Q: What chemical problem does this site on NADH-quinone oxidoreductase subunit F, from Eubacteriales, pose for an antibody Fv?

A: It mixes greasy side chains, charges of both signs and exposed backbone across helices, strands and loops. A binder must cover the greasy parts without leaving polar groups unpartnered. All structures and outcomes here are predictions from a structural model, plausible but unverified.

Q: The target sequence is: MRVTICIGSACHLKGSREIIQQLQELVTEHGLSEKVDLNGSFCSGNCVNGVCVTVDDKLYSLKPDDTKEFFEKEILGRL

The starting design is: VH: EVQLQQSGAELVRPGASVKLSCTTSGFTFTDYYIHWVKQRPEQGLEWIGRLDASNGDTKYDPKFQGKATITVDTSSNTAYLHLSSLTSEDTAVYYCDGIVRGQAKPYWGPGTSVTVSS VL: DIVMTQSPSSLTVTTGEKVTMTCKSSQSLLDEDYEGFPLTWYQQKPGQSPKLLIYWEIIRASGVPDRFTGSGSGTDFTLSISGVQAEDLAVYYCQNSDLDQSTFGAGTKLELK

In silico complex, binder last:
């Protein structure tokens, strides 16, 4: 499973750094480091409502406070 | 697949010149900033200079002015490092490091060993 | 020009210990175009080429063990290893991996007792 977090300027201001840090911790806590590949990219996706996050080929818009719920639904729930 | 391929090892005499190559694939060549990095045996990493592949512009560390010249062949997606008037101080591994516009991750070539021996 | 200063120059530890090493830049590494820090960490084992560990200050490269963590702010950056293993014996370099100019720290050598 490949997860890509946007680190462009608009996404940085919306908290992409916090999302990356939370996801890296959650992946480690669940023993998923070999199954989930977390990456950063400068994407030009539609980041209007939050940070662009892609899980394989599916695009999401995410806020830092929603990261744990997102991880449970869209990362764990898709494994 | 993103790759930086480098030319083979060189064994050269003092006073000679050498031309090292770095060929890119995977991203559009004009998005590359190709940096050259020197590492002497058991020493640290030294930045030599870089090429902006979009326009051919170059920048060098003052320490390498007159020693190193970076050139480009855009038709082959290749950057070159020219080293002149070789001495034992030039014995090193030379890496190309691709820093690409729009990409966060740097991409390294495998390095080219240059040995200057009399 | 930006100077990258690594400390300490060497560390001697036992397996299982937590290790912290630092990299300090002479100026802010903020990339104005992307508003982030192009701070990169490499591991170089004897006789090998540098291996990418962490890019953009905090992002682990693919295949890098989760015991490696990058952190920092502005000019002060940290690489931590939570529970050092024998295969972690290497020299660790930081790099300002800016598009226009790239500079390296002098390295931190990690050794076992």
């Amino acid at each position: 499973m490949r997860v890509t977090i946007c680190i462009g300027s608009a996404c940085h201001l919306k908290g992409s750094r916090e999302i990356i840090q939370q996801l890296q911790e959650l992946v480690t806590e669940h023993g998923l480091s070999e199954k989930v590949d977390l990456n950063g990219s400068f994407c030009s996706g539609n980041c209007v409502n939050g940070v662009c996050v892609t899980v394989d080929d599916k695009l999401y818009s995410l806020k830092p406070d929603d990261t744990k719920e997102f991880f449970e639904k869209e990362i764990l729930g898709r494994l | 697949e993103v790759q930086l391929q480098q030319s083979g090892a060189e064994l050269v005499r003092p006073g000679a010149s050498v031309k090292l190559s770095c060929t890119t694939s995977g991203f559009t060549f004009t998005d590359y900033y190709i940096h050259w990095v020197k590492q002497r045996p058991e020493q640290g990493l030294e930045w030599i200079g870089r090429l902006d592949a979009s326009n051919g512009d170059t920048k060098y560390d003052p320490k390498f002015q007159g020693k190193a010249t970076i050139t480009v062949d855009t038709s082959s997606n290749t950057a070159y490092l020219h080293l002149s008037s070789l001495t034992s101080e030039d014995t090193a591994v030379y890496y190309c490091d691709g820093i690409v516009r729009g990409q966060a991750k740097p991409y390294w070539g495998p390095g080219t060993s240059v040995t200057v021996s009399s | 020009d930006i100077v990258m200063t690594q400390s300490p120059s060497s560390l001697t530890v036992t397996t299982g210990e937590k290790v912290t090493m630092t990299c300090k830049s002479s100026q802010s590494l903020l990339d104005e175009d992307y508003e982030g820090f192009p701070l990169t960490w490499y591991q170089q084992k004897p006789g090998q080429s540098p291996k990418l560990l962490i890019y953009w200050e905090i992002i682990r490269a693919s295949g890098v063990p989760d015991r490696f963590t990058g952190s920092g702010s502005g000019t002060d950056f940290t690489l931590s290893i939570s529970g050092v293993q024998a295969e972690d014996l290497a020299v660790y370099y930081c790099q300002n991996s800016d598009l226009d100019q790239s500079t390296f720290g002098a390295g931190t050598k990690l050794e076992l007792k």

How do they meet?

A: Mostly through the light chain, especially CDR-L2. H: and L: mark the binder's heavy and light chains, each numbered sequentially, and unprefixed residues belong to the target. Each mutant is built on and compared with the working design, the best so far, initially the starting one.

Q: Is it correct that L:p.Arg60Leu, in CDR-L2, outperforms the working design?

A: No, it is predicted to underperform badly. L:Arg60 rests against Gln24, with a hydrogen bond involving backbone, whereas the mutant has no reliable placement. Leucine keeps that backbone, so arginine's length or charge probably matters.

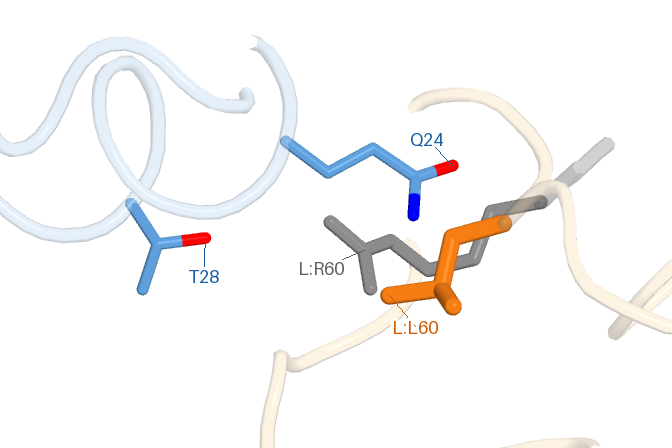
L:p.Arg60Leu near Gln24 and Thr28, with the old side chain gray, the new one orange and target residues blue. These views use one predicted model apiece and draw its polar contacts as dashes; some don't hold up in repeat predictions, and the text doesn't count them.

Q: Does the mutant with H:p.Gly102Met in CDR-H3 and L:p.Ile58Asp in CDR-L2 retain less affinity?

A: Yes, far less, as modelled. Methionine turns a glancing touch on Phe42 into packing and a backbone hydrogen bond. Aspartate forms a salt bridge with Arg17 but gives up isoleucine's contacts with Ile20 and Gln24. The binder shifts, and L:Glu57 loses its own bridge to Arg17. A charge may suit this partly greasy spot poorly, though neither edit is isolated.

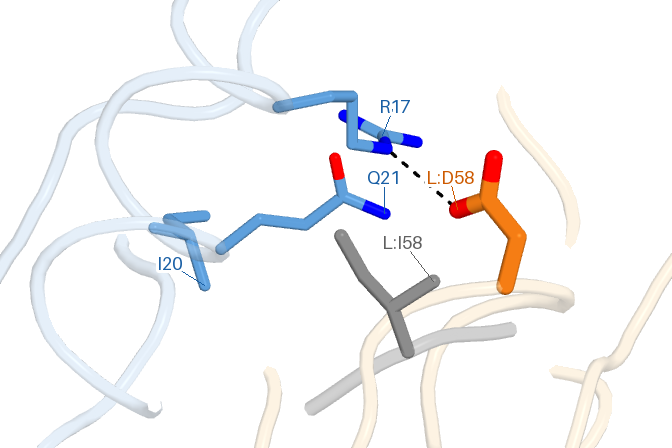
L:p.Ile58Asp beside Arg17, Ile20 and Gln21.

Q: Are H:p.Gly102Asn and the CDR-L2 edit L:p.Trp56Asn tolerated together?

A: Yes, with predicted affinity about unchanged. H:Asn102 only grazes Ser41 and Phe42. L:Asn56 keeps tryptophan's contact with Ile7 but not with Phe42, which H:Ala104 also leaves. The contacts do not explain why this costs so little.

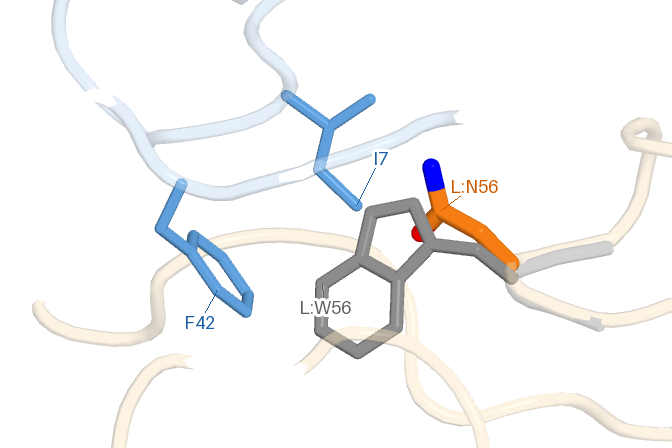
L:p.Trp56Asn with Ile7 and Phe42.

Q: Following L:p.Tyr55Phe in the framework and L:p.Ser62Asp in CDR-L2, how does the binder compare?

A: It is predicted to bind worse. Phenylalanine lies against Asn39 but lacks the hydroxyl for tyrosine's hydrogen bond to the Gly40 backbone. Aspartate replaces serine's hydrogen bond to Asp37 with a nearby like charge. Either could hurt, and framework L:Asp66 also loses its bonds to Thr28 and Ser33.

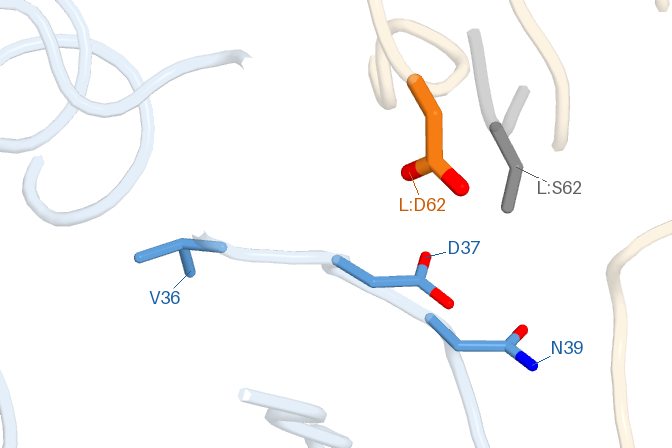
L:p.Ser62Asp near Val36, Asp37 and Asn39.

Q: Would it be right to say that L:p.Tyr34His in CDR-L1, with L:p.Ile58Leu, outperforms the working design?

A: No, predicted performance is on par. Histidine meets Phe42 as tyrosine does. Leucine preserves the contacts with Arg17, Ile20 and Gln24 and adds Gln21. Keeping a ring and a greasy side chain seems to preserve the fit.

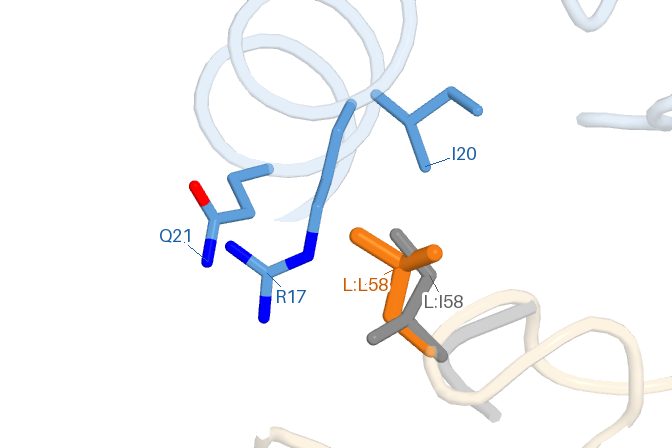
L:p.Ile58Leu with Arg17, Ile20 and Gln21.

Q: Does L:p.Ser62Asn alone leave less affinity?

A: Yes, much less is predicted. Serine's bond to Asp37 gives way to faint contacts with Ser33, Val36 and Asp37. L:Asp66 loses its hydrogen bonds and L:Ile58 leaves Ile20. The amide apparently finds no good partner and unsettles its neighbors.

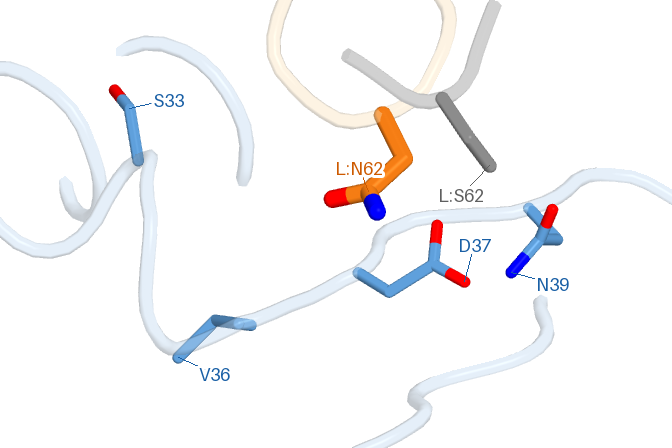
L:p.Ser62Asn among Ser33, Val36, Asp37 and Asn39.

Q: Is L:p.Tyr34Asp, with L:p.Glu57Tyr in CDR-L2, tolerated without loss?

A: No, predicted affinity falls. L:Asp34 still touches Phe42, but L:Tyr57 finds no lasting partner where glutamate pairs with Arg17. The binder shifts, and L:Ile58 leaves Ile20 and Gln24. The missing salt bridge is a plausible cause, though the edits come together.

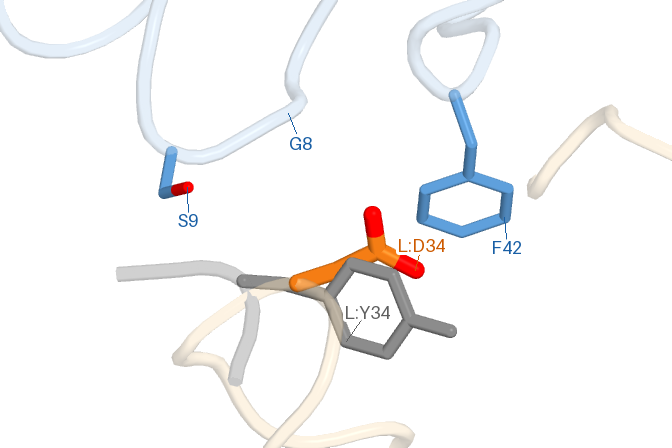
L:p.Tyr34Asp near Gly8, Ser9 and Phe42.

Q: After L:p.Tyr55Ile alone, how does binding compare?

A: It is worse in the model. Isoleucine cannot supply the hydrogen bond to Gly40 and only skims Leu38 to Gly40, while the bonds from L:Ser62 to Asp37 and L:Asp66 to Thr28 disappear. CDR-H3 gains backbone bonds to Gly40 and Phe42, but these apparently cannot replace the tyrosine.

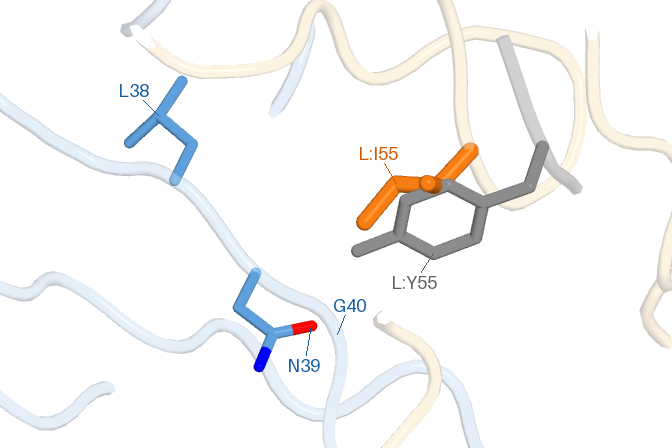
L:p.Tyr55Ile alongside Leu38, Asn39 and Gly40.

Q: Is it correct that H:p.Gln103Ala in CDR-H3, with L:p.Ser62His, outperforms the working design?

A: No, the prediction puts them level. Glutamine and alanine both merely brush Phe42. Histidine lies against Asp37 instead of hydrogen bonding to it, suggesting that a ring's surface can stand in for serine's bond.

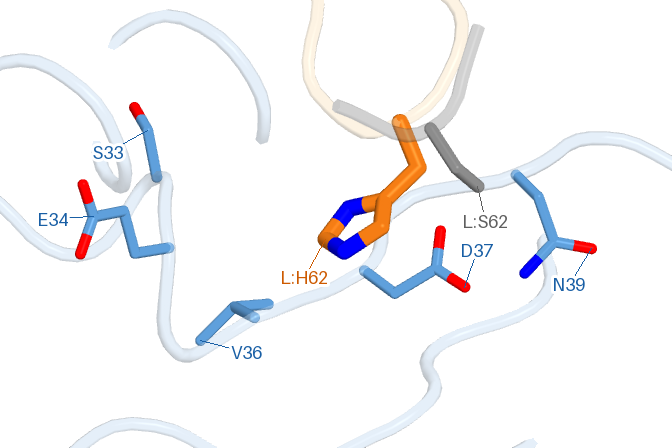
L:p.Ser62His near Ser33, Glu34, Val36, Asp37 and Asn39.

Q: Does L:p.Glu57Gly retain less affinity?

A: Yes, far less is predicted. Glycine removes the carboxylate that pairs with Arg17, and no dependable binding arrangement emerges. This single edit supports the salt bridge's importance, although glycine may also loosen the loop.

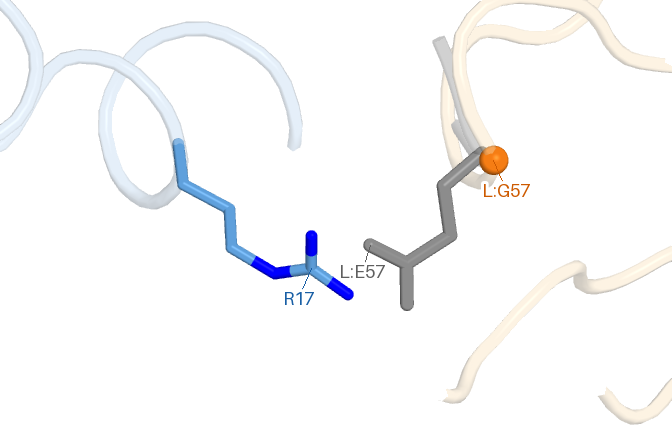
L:p.Glu57Gly opposite Arg17.

Q: Is L:p.Glu35Tyr, in CDR-L1, tolerated?

A: No, it loses predicted affinity. Glutamate rests on Ser9, whereas tyrosine rests on Leu13. The new greasy contact apparently fails to repay what glutamate offers, though the contacts do not show why.

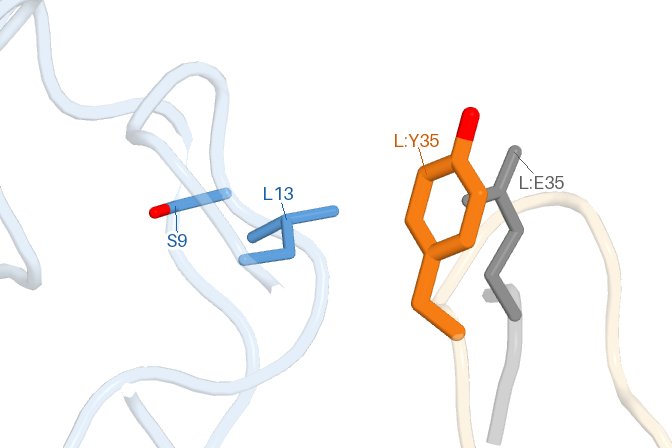
L:p.Glu35Tyr with Ser9 and Leu13.

Q: Following L:p.Tyr55Leu and L:p.Ser62Ala, how does the binder fare?

A: It is expected to bind worse. Both hydroxyls go, along with their bonds to Gly40 and Asp37. Leucine hardly reaches the strand, alanine simply touches Asp37, and L:Asp66 again loses its bonds. Blame cannot be divided, but every replacement of L:Tyr55 accompanies a decline.

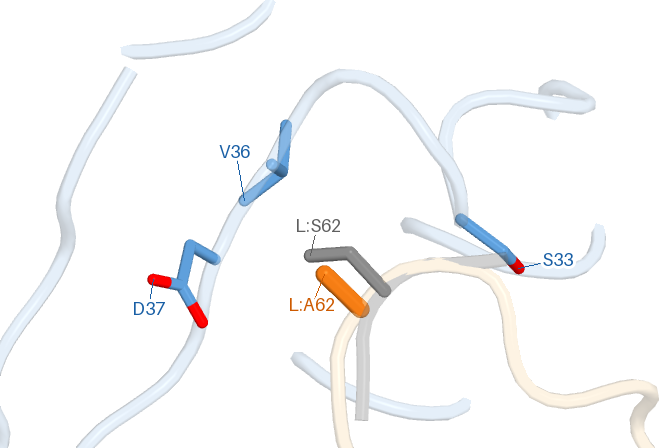
L:p.Ser62Ala near Ser33, Val36 and Asp37, with the old binder laid onto the new pose.

Q: Is it correct that L:p.Glu57Gln with L:p.Arg60His outperforms the working design?

A: No, it falls far short in the prediction and has no trustworthy pose. Glutamine lacks the charge for a salt bridge with Arg17, and histidine shortens the side chain beside Gln24. Both positions are sensitive individually, so either could be responsible.

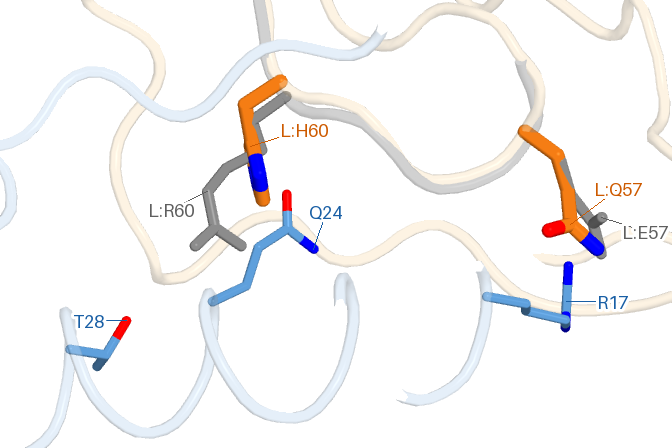
L:p.Arg60His and L:p.Glu57Gln near Arg17, Gln24 and Thr28, with the mutant laid onto the earlier design's pose.

Q: Does L:p.Glu35Arg with L:p.Glu57Gly retain less affinity?

A: Yes, much less, as computed, and its placement is uncertain. The acids facing Ser9 and Arg17 are both gone. L:p.Glu57Gly alone already does this much harm, so all we learn of the arginine is that it brings no rescue.

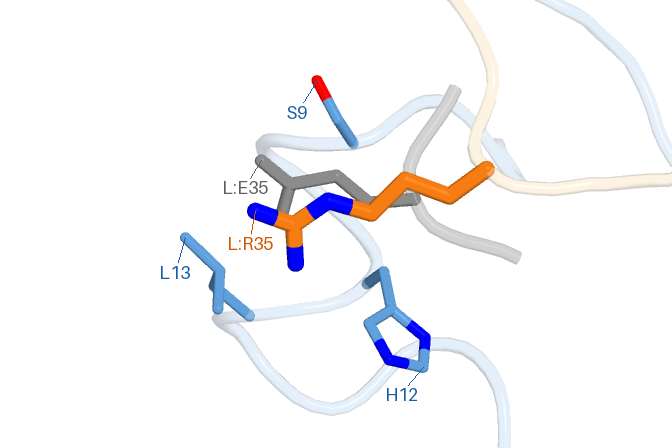
L:p.Glu35Arg near Ser9, His12 and Leu13.

Q: Is L:p.Ile59Leu, in CDR-L2, tolerated?

A: Yes, predicted affinity stays about the same. Leucine still covers Ile7 and Ile20, trading Asn39 for Gly40. This greasy patch seems to accept either branching pattern.

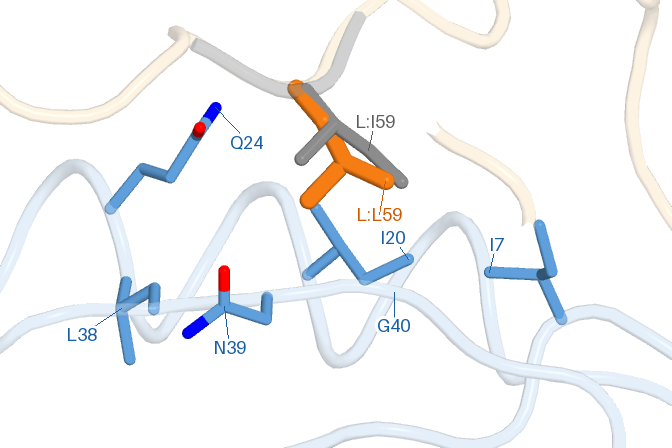
L:p.Ile59Leu among Ile7, Ile20, Gln24, Leu38, Asn39 and Gly40.

Q: Following L:p.Tyr34Ser and L:p.Ser62Trp, how does the binder compare?

A: It is predicted to bind better and becomes the working design, the first edits to be kept. L:Ser34 touches Gly8 instead of Phe42. L:Trp62 trades the Asp37 hydrogen bond for contact across Glu34, Lys35 and Asp37, while H:Ala104 leaves Phe42 and L:Ile59 leaves Ile7. The broad ring may profit from covering the carbon portions of those charged residues, but neither edit can be credited alone.

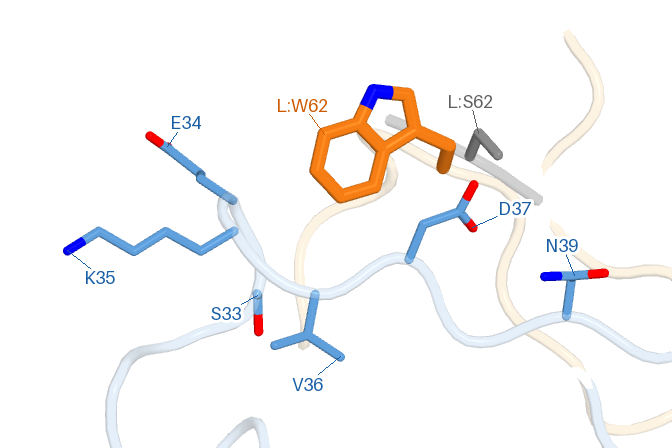
L:p.Ser62Trp near Ser33, Glu34, Lys35, Val36, Asp37 and Asn39.

Q: Is it correct that adding H:p.Gly102Pro outperforms this working design?

A: Correct, it does in the prediction, and it is carried forward. Glycine here already has a backbone hydrogen bond to Ser41. Proline keeps it, nestles against Phe42 and adds a bond between their backbones, presumably through its carbonyl. Its ring may also steady CDR-H3. Similar Phe42 bonds appear in weaker mutants, so that bond alone is no guarantee.

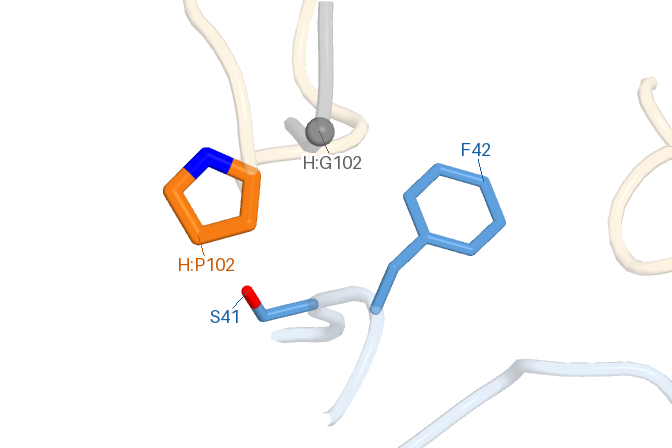
H:p.Gly102Pro with Ser41 and Phe42.

Q: Does the mutant with L:p.Glu32Asp in CDR-L1 and L:p.Ile58Val retain less affinity?

A: Yes, less is predicted, so neither edit stays. Aspartate gains a backbone hydrogen bond to Ser9, which glutamate scarcely touches. Valine keeps the Arg17, Ile20 and Gln24 contacts and adds Gln21. Both side chains are shorter, but the contacts do not explain the decline.

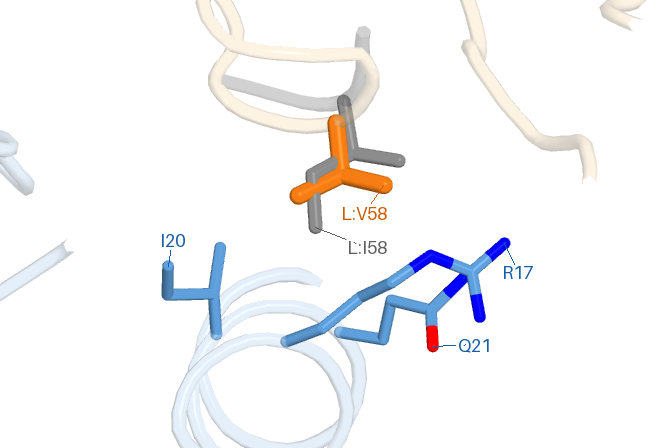
L:p.Ile58Val with Arg17, Ile20 and Gln21.

Q: Which design is best overall?

A: The one carrying L:p.Tyr34Ser, L:p.Ser62Trp and H:p.Gly102Pro. It is predicted to bind far better than the start, with a confidently modelled interface.

Its sequence is: VH: EVQLQQSGAELVRPGASVKLSCTTSGFTFTDYYIHWVKQRPEQGLEWIGRLDASNGDTKYDPKFQGKATITVDTSSNTAYLHLSSLTSEDTAVYYCDGIVRPQAKPYWGPGTSVTVSS VL: DIVMTQSPSSLTVTTGEKVTMTCKSSQSLLDEDSEGFPLTWYQQKPGQSPKLLIYWEIIRAWGVPDRFTGSGSGTDFTLSISGVQAEDLAVYYCQNSDLDQSTFGAGTKLELK

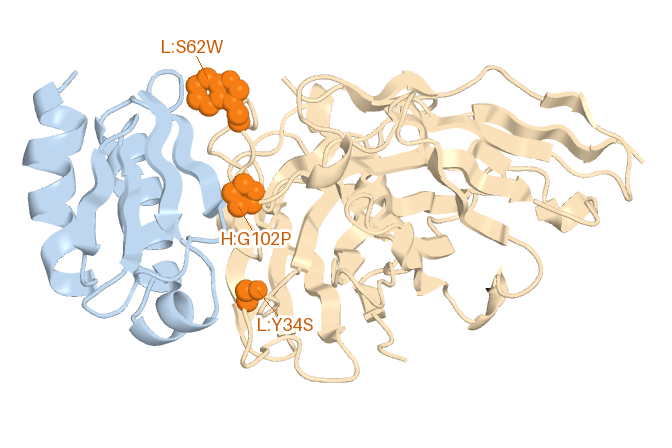
The whole final complex, with the target pale blue, the binder pale orange and side chains that differ from the start as orange spheres.

Q: What does this target want from a binder?

A: The predictions favor a light-chain core with glutamate at L:57 for Arg17, arginine at L:60 beside Gln24, and tyrosine at L:55 for the Gly40 backbone. L:58 and L:59 suit isoleucine or leucine against Ile20. L:Asp66 bonds to Thr28 and Ser33, and several weaker mutants disturb it.

Around that core, they favor proline at H:102 against Phe42, and tryptophan at L:62 over Glu34 and Asp37, paired with serine at L:34. They disfavor removing the Arg17 salt bridge, shortening L:Arg60, replacing L:Tyr55, and placing asparagine at L:62 or tyrosine at L:35. Acids at L:58 and L:62 also look unwise, though that evidence comes only from paired edits.